# Mutations in a minibinder against a Burkholderiales HNH endonuclease family protein

The binder covered a largely hydrophobic surface of helices and loops on its target, an HNH endonuclease family protein from Burkholderiales. The 69-residue starting design met this surface mainly through helices 1 and 3. All structures and effects on binding were computed, not measured.

Target sequence: MLPIHAPARRCFLTPIPQLSTAADLLASAADRLLAGDALNGRQLVSEADMPVIGAYTALVTGAVNPLVHWQSMMPSSGTGLERSAQRMPSSSTERAIYARDGWRCRYCGTRVIDRSMRARFHRCLPDVARWGARNADKHTALAALSASLDHIVPHSRGGTNDEPNFVTACNACQFGRGQWTLEEVGFFDPREYPPVLDEWDGLMRLSRLAAASNDLQ

Starting design: MKKKLTPKQLVFLSSKLIEFFLENPGEKDKSEEFIRKKLKEAYPDDFEELFEFFLENKDFFYKMFKIVK

Structure prediction before any mutation:
């Protein structure tokens, strides 16, 4: 008997609970840094760097992503030739989309962090908020929770760089779908339901830290 | 002949196998028999197709096992 009941779903992987724990730790770390308590902020950032989060991300962002592996089953697309004529959104538009989405991945619901605030964590705490060239050299939670714009219709499948074709996504959801359309993989279109809007701010409050060279040494 | 899977079926089977790998890090015995036993315990309703899918793509999924510690 074929038990495959492949119901519609929001995302490829259910978020592991450690993602929520890490978001809480990083929120607390941000508050400690803003209060001038770098010692406790550092400890909280270190605690958020969990190996299981790194494994979770690696299974969908590397050469072993199953959906990317099976992309040879996809129809060929010749409609991506407009890429040079249409720019990616500006930084201000990108941030407006993140704010529209409540700083949460529109697929899996995971809280996400603005990339500039991730960079600020690294600048303030370079050894614990580690950010090297390879994925193995990156803080696991800062990598997994980094916000990015995701094309609802992939650019390689004819998707535009217009705002209606973008949603906020976490690292795993941005890469986990590969170049598949939502219909092909059976995902709900996240634009058809409201975002969760609460006190989560993508850690944008870290923008209030003074320059690291003068105030946090 | 192998049954051709739809992309939706690939998503379902792959997500379950990935969740299985994340729940079984660092196991010393990653033999096919160990995986069979654990998959049957974790996913009794989908076991037959999950194990068949794993076996048909064994080299790919053992690479995934090496990532999870």
């Amino acid at each position: 008997m074929l038990p495959i009941h492949a119901p519609a779903r929001r995302c490829f992987l259910t978020p592991i609970p450690q993602l929520s724990t890490a978001a809480d730790l990083l929120a607390s770390a941000a508050d400690r840094l803003l209060a001038g308590d770098a010692l406790n902020g550092r400890q909280l950032v270190s605690e958020a760097d969990m190996p299981v989060i790194g494994a979770y991300t690696a299974l969908v962002t590397g050469a072993v992503n199953p959906l990317v592996h099976w992309q040879s089953m996809m129809p060929s697309s010749g409609t991506g030739l407009e890429r040079s004529a249409q720019r990616m959104p500006s930084s201000s538009t990108e941030r407006a989309i993140y704010a529209r989405d409540g700083w949460r991945c529109r697929y899996c619901g995971t809280r996400v962090i603005d990339r500039s605030m991730r960079a600020r964590f690294h600048r303030c705490l370079p050894d614990v908020a580690r950010w090297g060239a390879r994925n193995a050299d990156k803080h696991t939670a800062l990598a997994a929770l980094s916000a990015s714009l995701d094309h609802i219709v992939p650019h390689s499948r004819g998707g535009t760089n217009d705002e209606p074709n973008f949603v906020t996504a976490c690292n795993a959801c941005q890469f986990g779908r590969g170049q598949w359309t939502l219909e092909e993989v059976g995902f709900f279109d996240p634009r058809e339901y409201p975002p969760v809007l609460d006190e989560w701010d993508g850690l944008m409050r870290l923008s209030r830290l003074a320059a690291a060279s003068n105030d946090l040494q | 002949m192998k049954k051709k899977l739809t992309p939706k079926q690939l998503v379902f089977l792959s997500s379950k196998l990935i969740e299985f790998f994340l729940e079984n890090p660092g196991e010393k015995d990653k033999s096919e028999e160990f995986i069979r036993k654990k998959l049957k315990e974790a996913y009794p309703d989908d076991f037959e197709e999950l194990f068949e899918f794993f076996l048909e793509n064994k080299d790919f999924f053992y690479k995934m096992f090496k990532i999870v510690k």

Each variant was made from the running best and replaced it only when predicted to bind better.

## S15Y and F61L

Once S15Y and F61L were introduced, the binder was predicted to bind far more weakly. Binder S15 (helix 1) had hydrogen-bonded to target R9 and touched F12, while binder F61 (helix 3) had rested against target W70. Tyrosine may have been too bulky, but the variant could not be placed reliably.

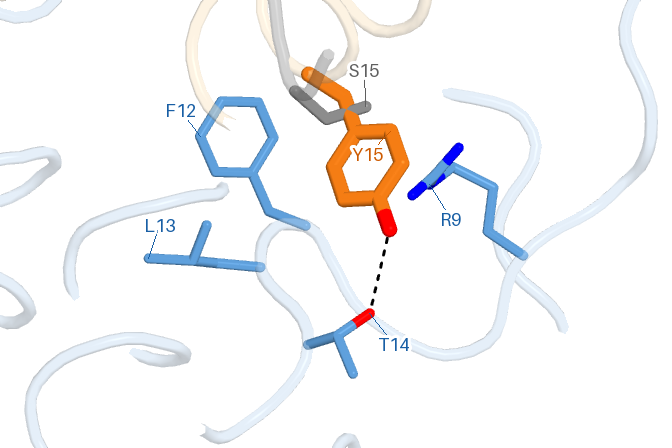
S15Y is shown with the old side chain gray, the new one orange, and target R9, F12, L13 and T14 blue. Each close-up shows one of several predicted models, with close polar atoms joined by dashes; the text goes by what most predictions agree on, which may be fewer bonds.

## P7K, L10Y and E19F

For P7K, L10Y and E19F, the computed verdict was a large loss. Along helix 1, binder P7 had contacted target W180, L10 had met target W70 and M73, and E19 had grazed target T14. The variant's placement was too uncertain to reveal a cause.

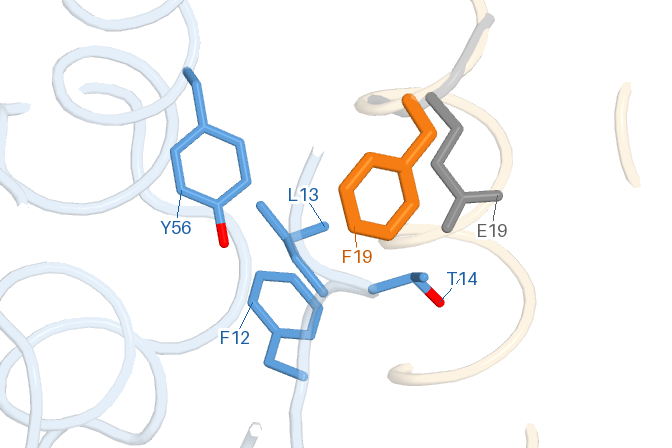
E19F is overlaid on the earlier pose beside target F12, L13, T14 and Y56.

## L13I and E49I

In predicted binding, L13I and E49I left the binder on par with the running best. Binder position 13 lost target I4, while position 49 kept I4 but lost P3, suggesting that these N-terminal target contacts contributed little.

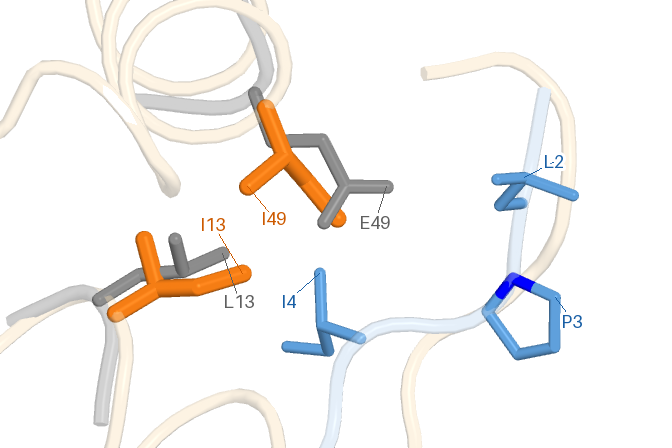
E49I and L13I appear with target L2, P3 and I4.

## K8A and Q9R

In the computation, K8A and Q9R appeared neutral. Binder position 8 kept target V185, lost G186 and formed a backbone-to-backbone hydrogen bond with E184, which needs no particular side chain. Binder positions 9 and 49 both lost target I4 without evident cost.

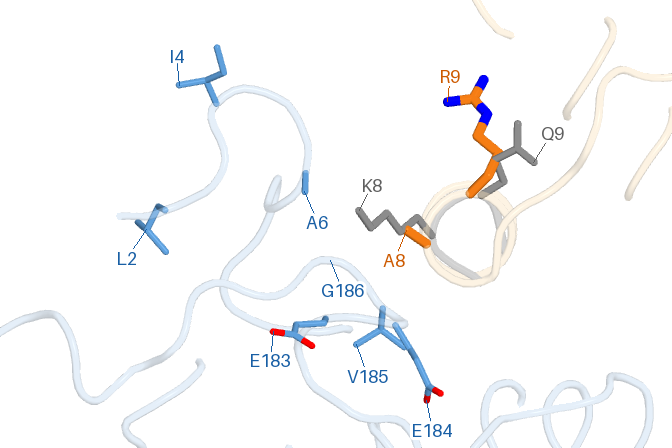
K8A and Q9R appear with target I4, E184, V185 and G186.

## I18L and F60L

Modelling estimated that I18L and F60L left binding about unchanged. Binder position 18 retained target F12 and L59 but lost L13 and P66. Position 60 retained target P66 and H69 but lost V64 and W70. The leucines may have preserved enough hydrophobic contact.

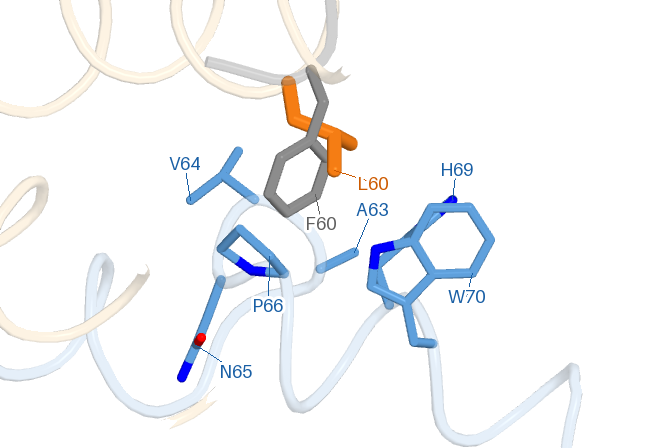
F60L appears with target V64, P66, H69 and W70.

## S14V and F47A

S14V and F47A raised predicted affinity, and both were carried forward. Binder S14 had touched target F12 and P66, whereas valine met F12, A63 and L67. The pose shifted, bringing binder L10 against target L67 and binder V11 against target F187. Valine plausibly suited this nonpolar patch better than serine. Position 47 made no stable target contact before or after, but neither mutation was tested alone.

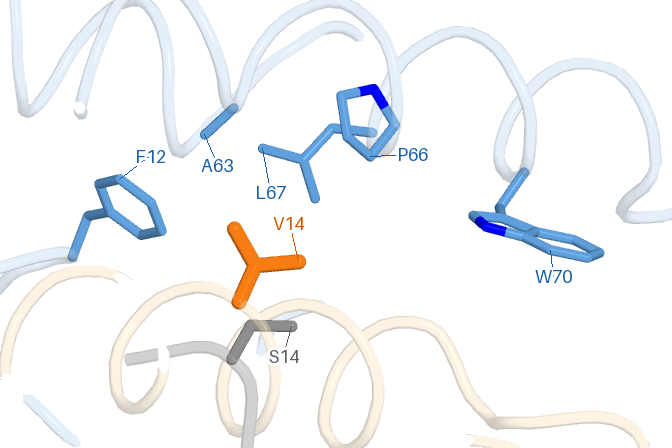
S14V appears with target F12, A63, P66 and L67.

## F21Y and D46E

With F21Y and D46E introduced, modelled binding became neither tighter nor weaker. Tyrosine kept the aromatic ring and the contact between binder position 21 and target L59. Binder loop position 46 stayed acidic and peripheral, brushing target I4 instead of H5.

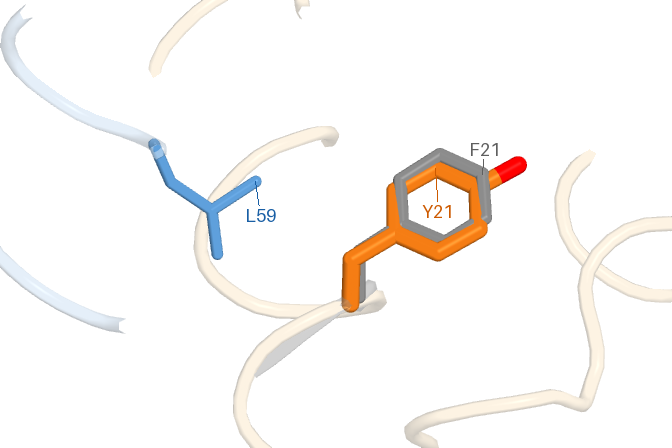
F21Y appears with target L59.

## F21L and F61V

The computed verdict on F21L and F61V was a loss. Binder position 21 came away from target L59, and position 61 kept target W70 but lost P66. Reduced hydrophobic packing may have outweighed a new hydrogen bond from binder E19 to the backbone of target T14.

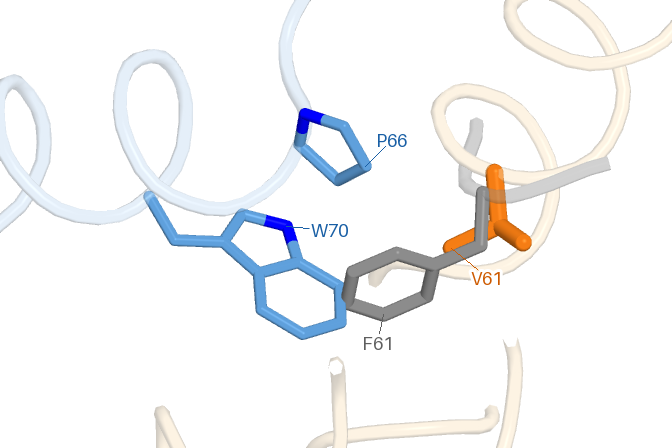
F61V appears with target P66 and W70.

## L10F and S15N

L10F and S15N made the binder far inferior to the running best in predicted binding. Binder L10 had contacted target L67, W70 and W180, but phenylalanine retained only W70. Binder position 15 traded its hydrogen bond with target R9 for one with T14 and lost F12. The shifted pose also put binder K16 near target R9, where the like charges may have repelled.

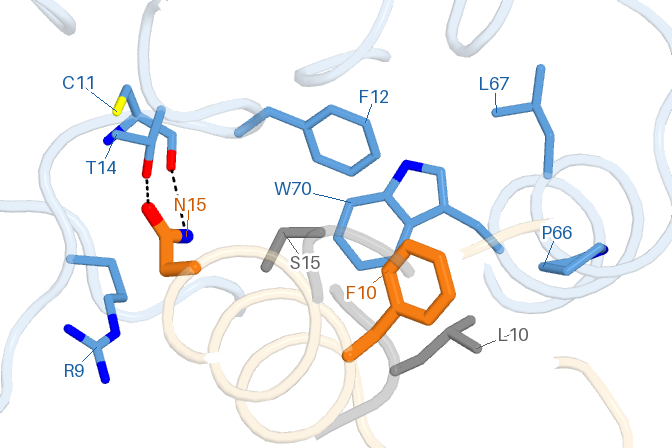
L10F and S15N appear with target R9, F12, T14, L67 and W70.

## L10I, F21D and F60W

As modelled, L10I, F21D and F60W appeared to compromise binding. In a shifted pose, binder position 10 exchanged target W180 for P66, and binder W60 added a hydrogen bond to target H69. Binder D21 lost target L59, plausibly because a charged side chain suits leucine poorly, though its share of the loss was not isolated.

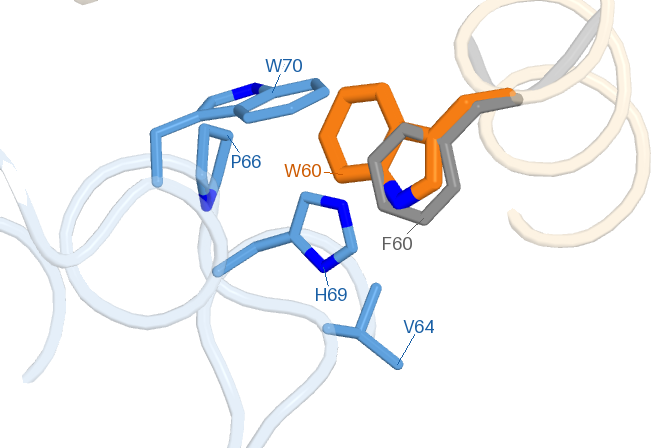
F60W appears with target V64, P66, H69 and W70, with the old binder overlaid on the new pose.

## L10T, F21W and M64L

Modelling estimated that L10T, F21W and M64L diminished binding. Binder position 10 exchanged target W180 for P66, position 21 lost target L59, and position 64 moved from target N65 and P66 to L59. As the pose shifted, binder S15 and I18 both lost target F12, suggesting that helix 1 sat less snugly.

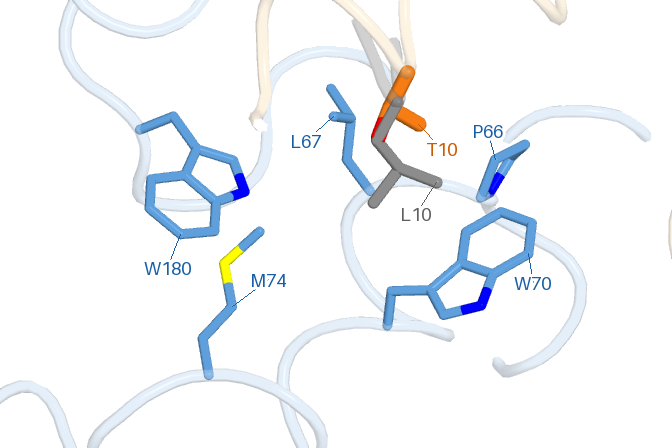
L10T appears with target P66, L67, W70 and W180.

## L10E, D45H and M64F

L10E, D45H and M64F sharply lowered predicted affinity. Binder E10 kept only target W70, position 64 moved to target A55 and L59, and loop position 45 still made no stable contact. The pose shifted, separating binder V11 from target F187. A charge among the nonpolar neighbours of position 10 may have contributed.

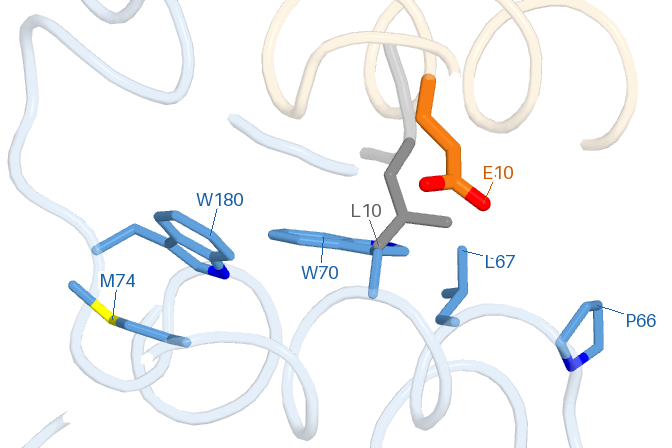
L10E appears with target P66, L67, W70 and W180.

## P7L, V11Q and F21V

Once P7L, V11Q and F21V were introduced, predicted binding became tighter, and all three were carried forward. Binder V11 had lain against target F12, W180, V185 and F187. Glutamine touched target F12, L67 and V185 and hydrogen-bonded to R9 and the backbone of G176, while binder S15 lost its own bond to R9.

Binder position 7 exchanged target M74 for V185, and V21 preserved the contact with target L59. Glutamine's reach to polar partners may have helped, but the three effects were not separated.

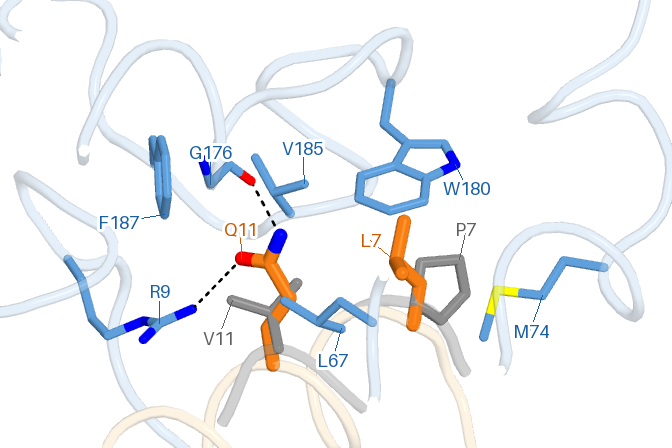
V11Q and P7L appear with target R9, L67, G176, W180 and V185.

## F53Q and K63R

For F53Q and K63R, the computed verdict was a large loss. On helix 3, binder position 53 lost its contact with target W70, while position 63 only skimmed the target before and after. Loss of aromatic packing was the likelier cause.

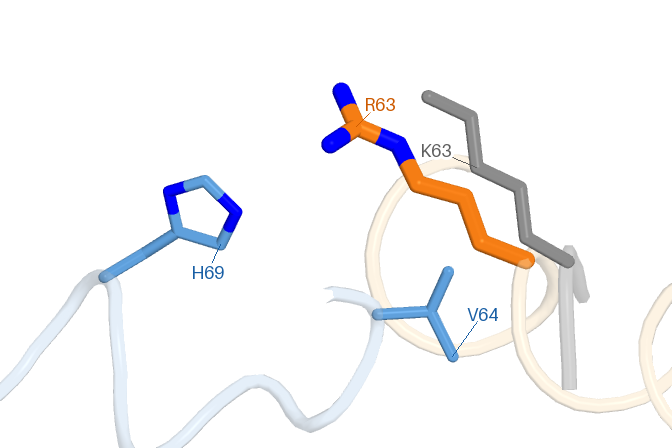
K63R appears with target V64 and H69.

## L10Q and I67L

L10Q and I67L left expected binding on par with the running best. Binder position 10 kept target W70 but lost target L67, and binder position 67 kept target A58, L59 and V64 but lost A55. Position 10 thus seemed to tolerate an uncharged polar residue in this background.

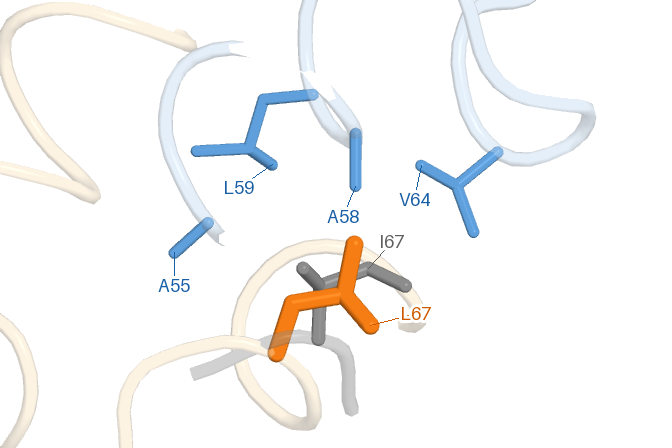
I67L appears with target A55, A58, L59 and V64.

## F60I and I67V

In the computation, F60I and I67V appeared to boost binding, and both were kept. Binder position 60 retained target P66 but lost H69, while position 67 retained target A55, L59 and V64 but lost A58. Smaller branched side chains may have fitted more easily, but the contacts did not explain the gain.

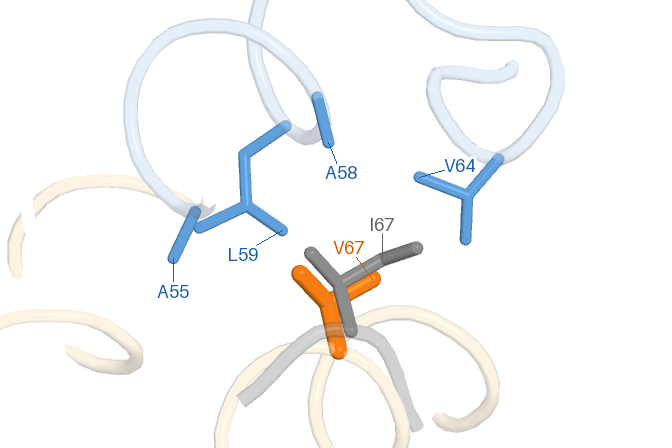
I67V appears with target A55, A58, L59 and V64.

## P7L, V11Q, S14V, F21V, F47A, F60I and I67V together

The best design overall carried these seven mutations. It was predicted to bind far better than the starting design, with a confidently modelled interface.

Final design: MKKKLTLKQLQFLVSKLIEFVLENPGEKDKSEEFIRKKLKEAYPDDAEELFEFFLENKDIFYKMFKVVK

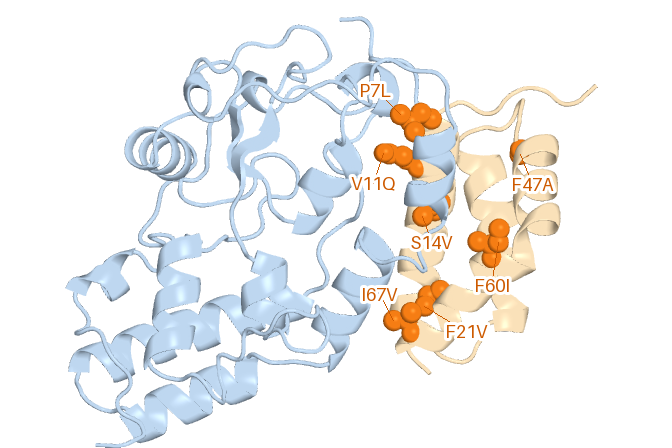
The final complex shows the target in pale blue and the binder in pale orange, with mutated side chains as orange spheres.

On binder helix 1, the predictions favored nonpolar side chains at position 7 against target W180 and V185, at 14 against target L67, and at 18, 21 and 22 around target L59. At position 21, keeping that contact tracked the outcomes better than size did. They also favored a hydrogen-bonding partner for target R9, supplied first by binder S15 and later by Q11.

On helix 3, they favored phenylalanines at 53 and 61 against target W70, with aliphatic residues at 60 and 67 and methionine at 64 covering target A55, L59, V64 and P66. They disfavored variants that enlarged binder S15, replaced F53, F61 or M64, or put an aromatic or acidic residue at position 10. Because every variant combined mutations, these preferences for single positions remain inferences.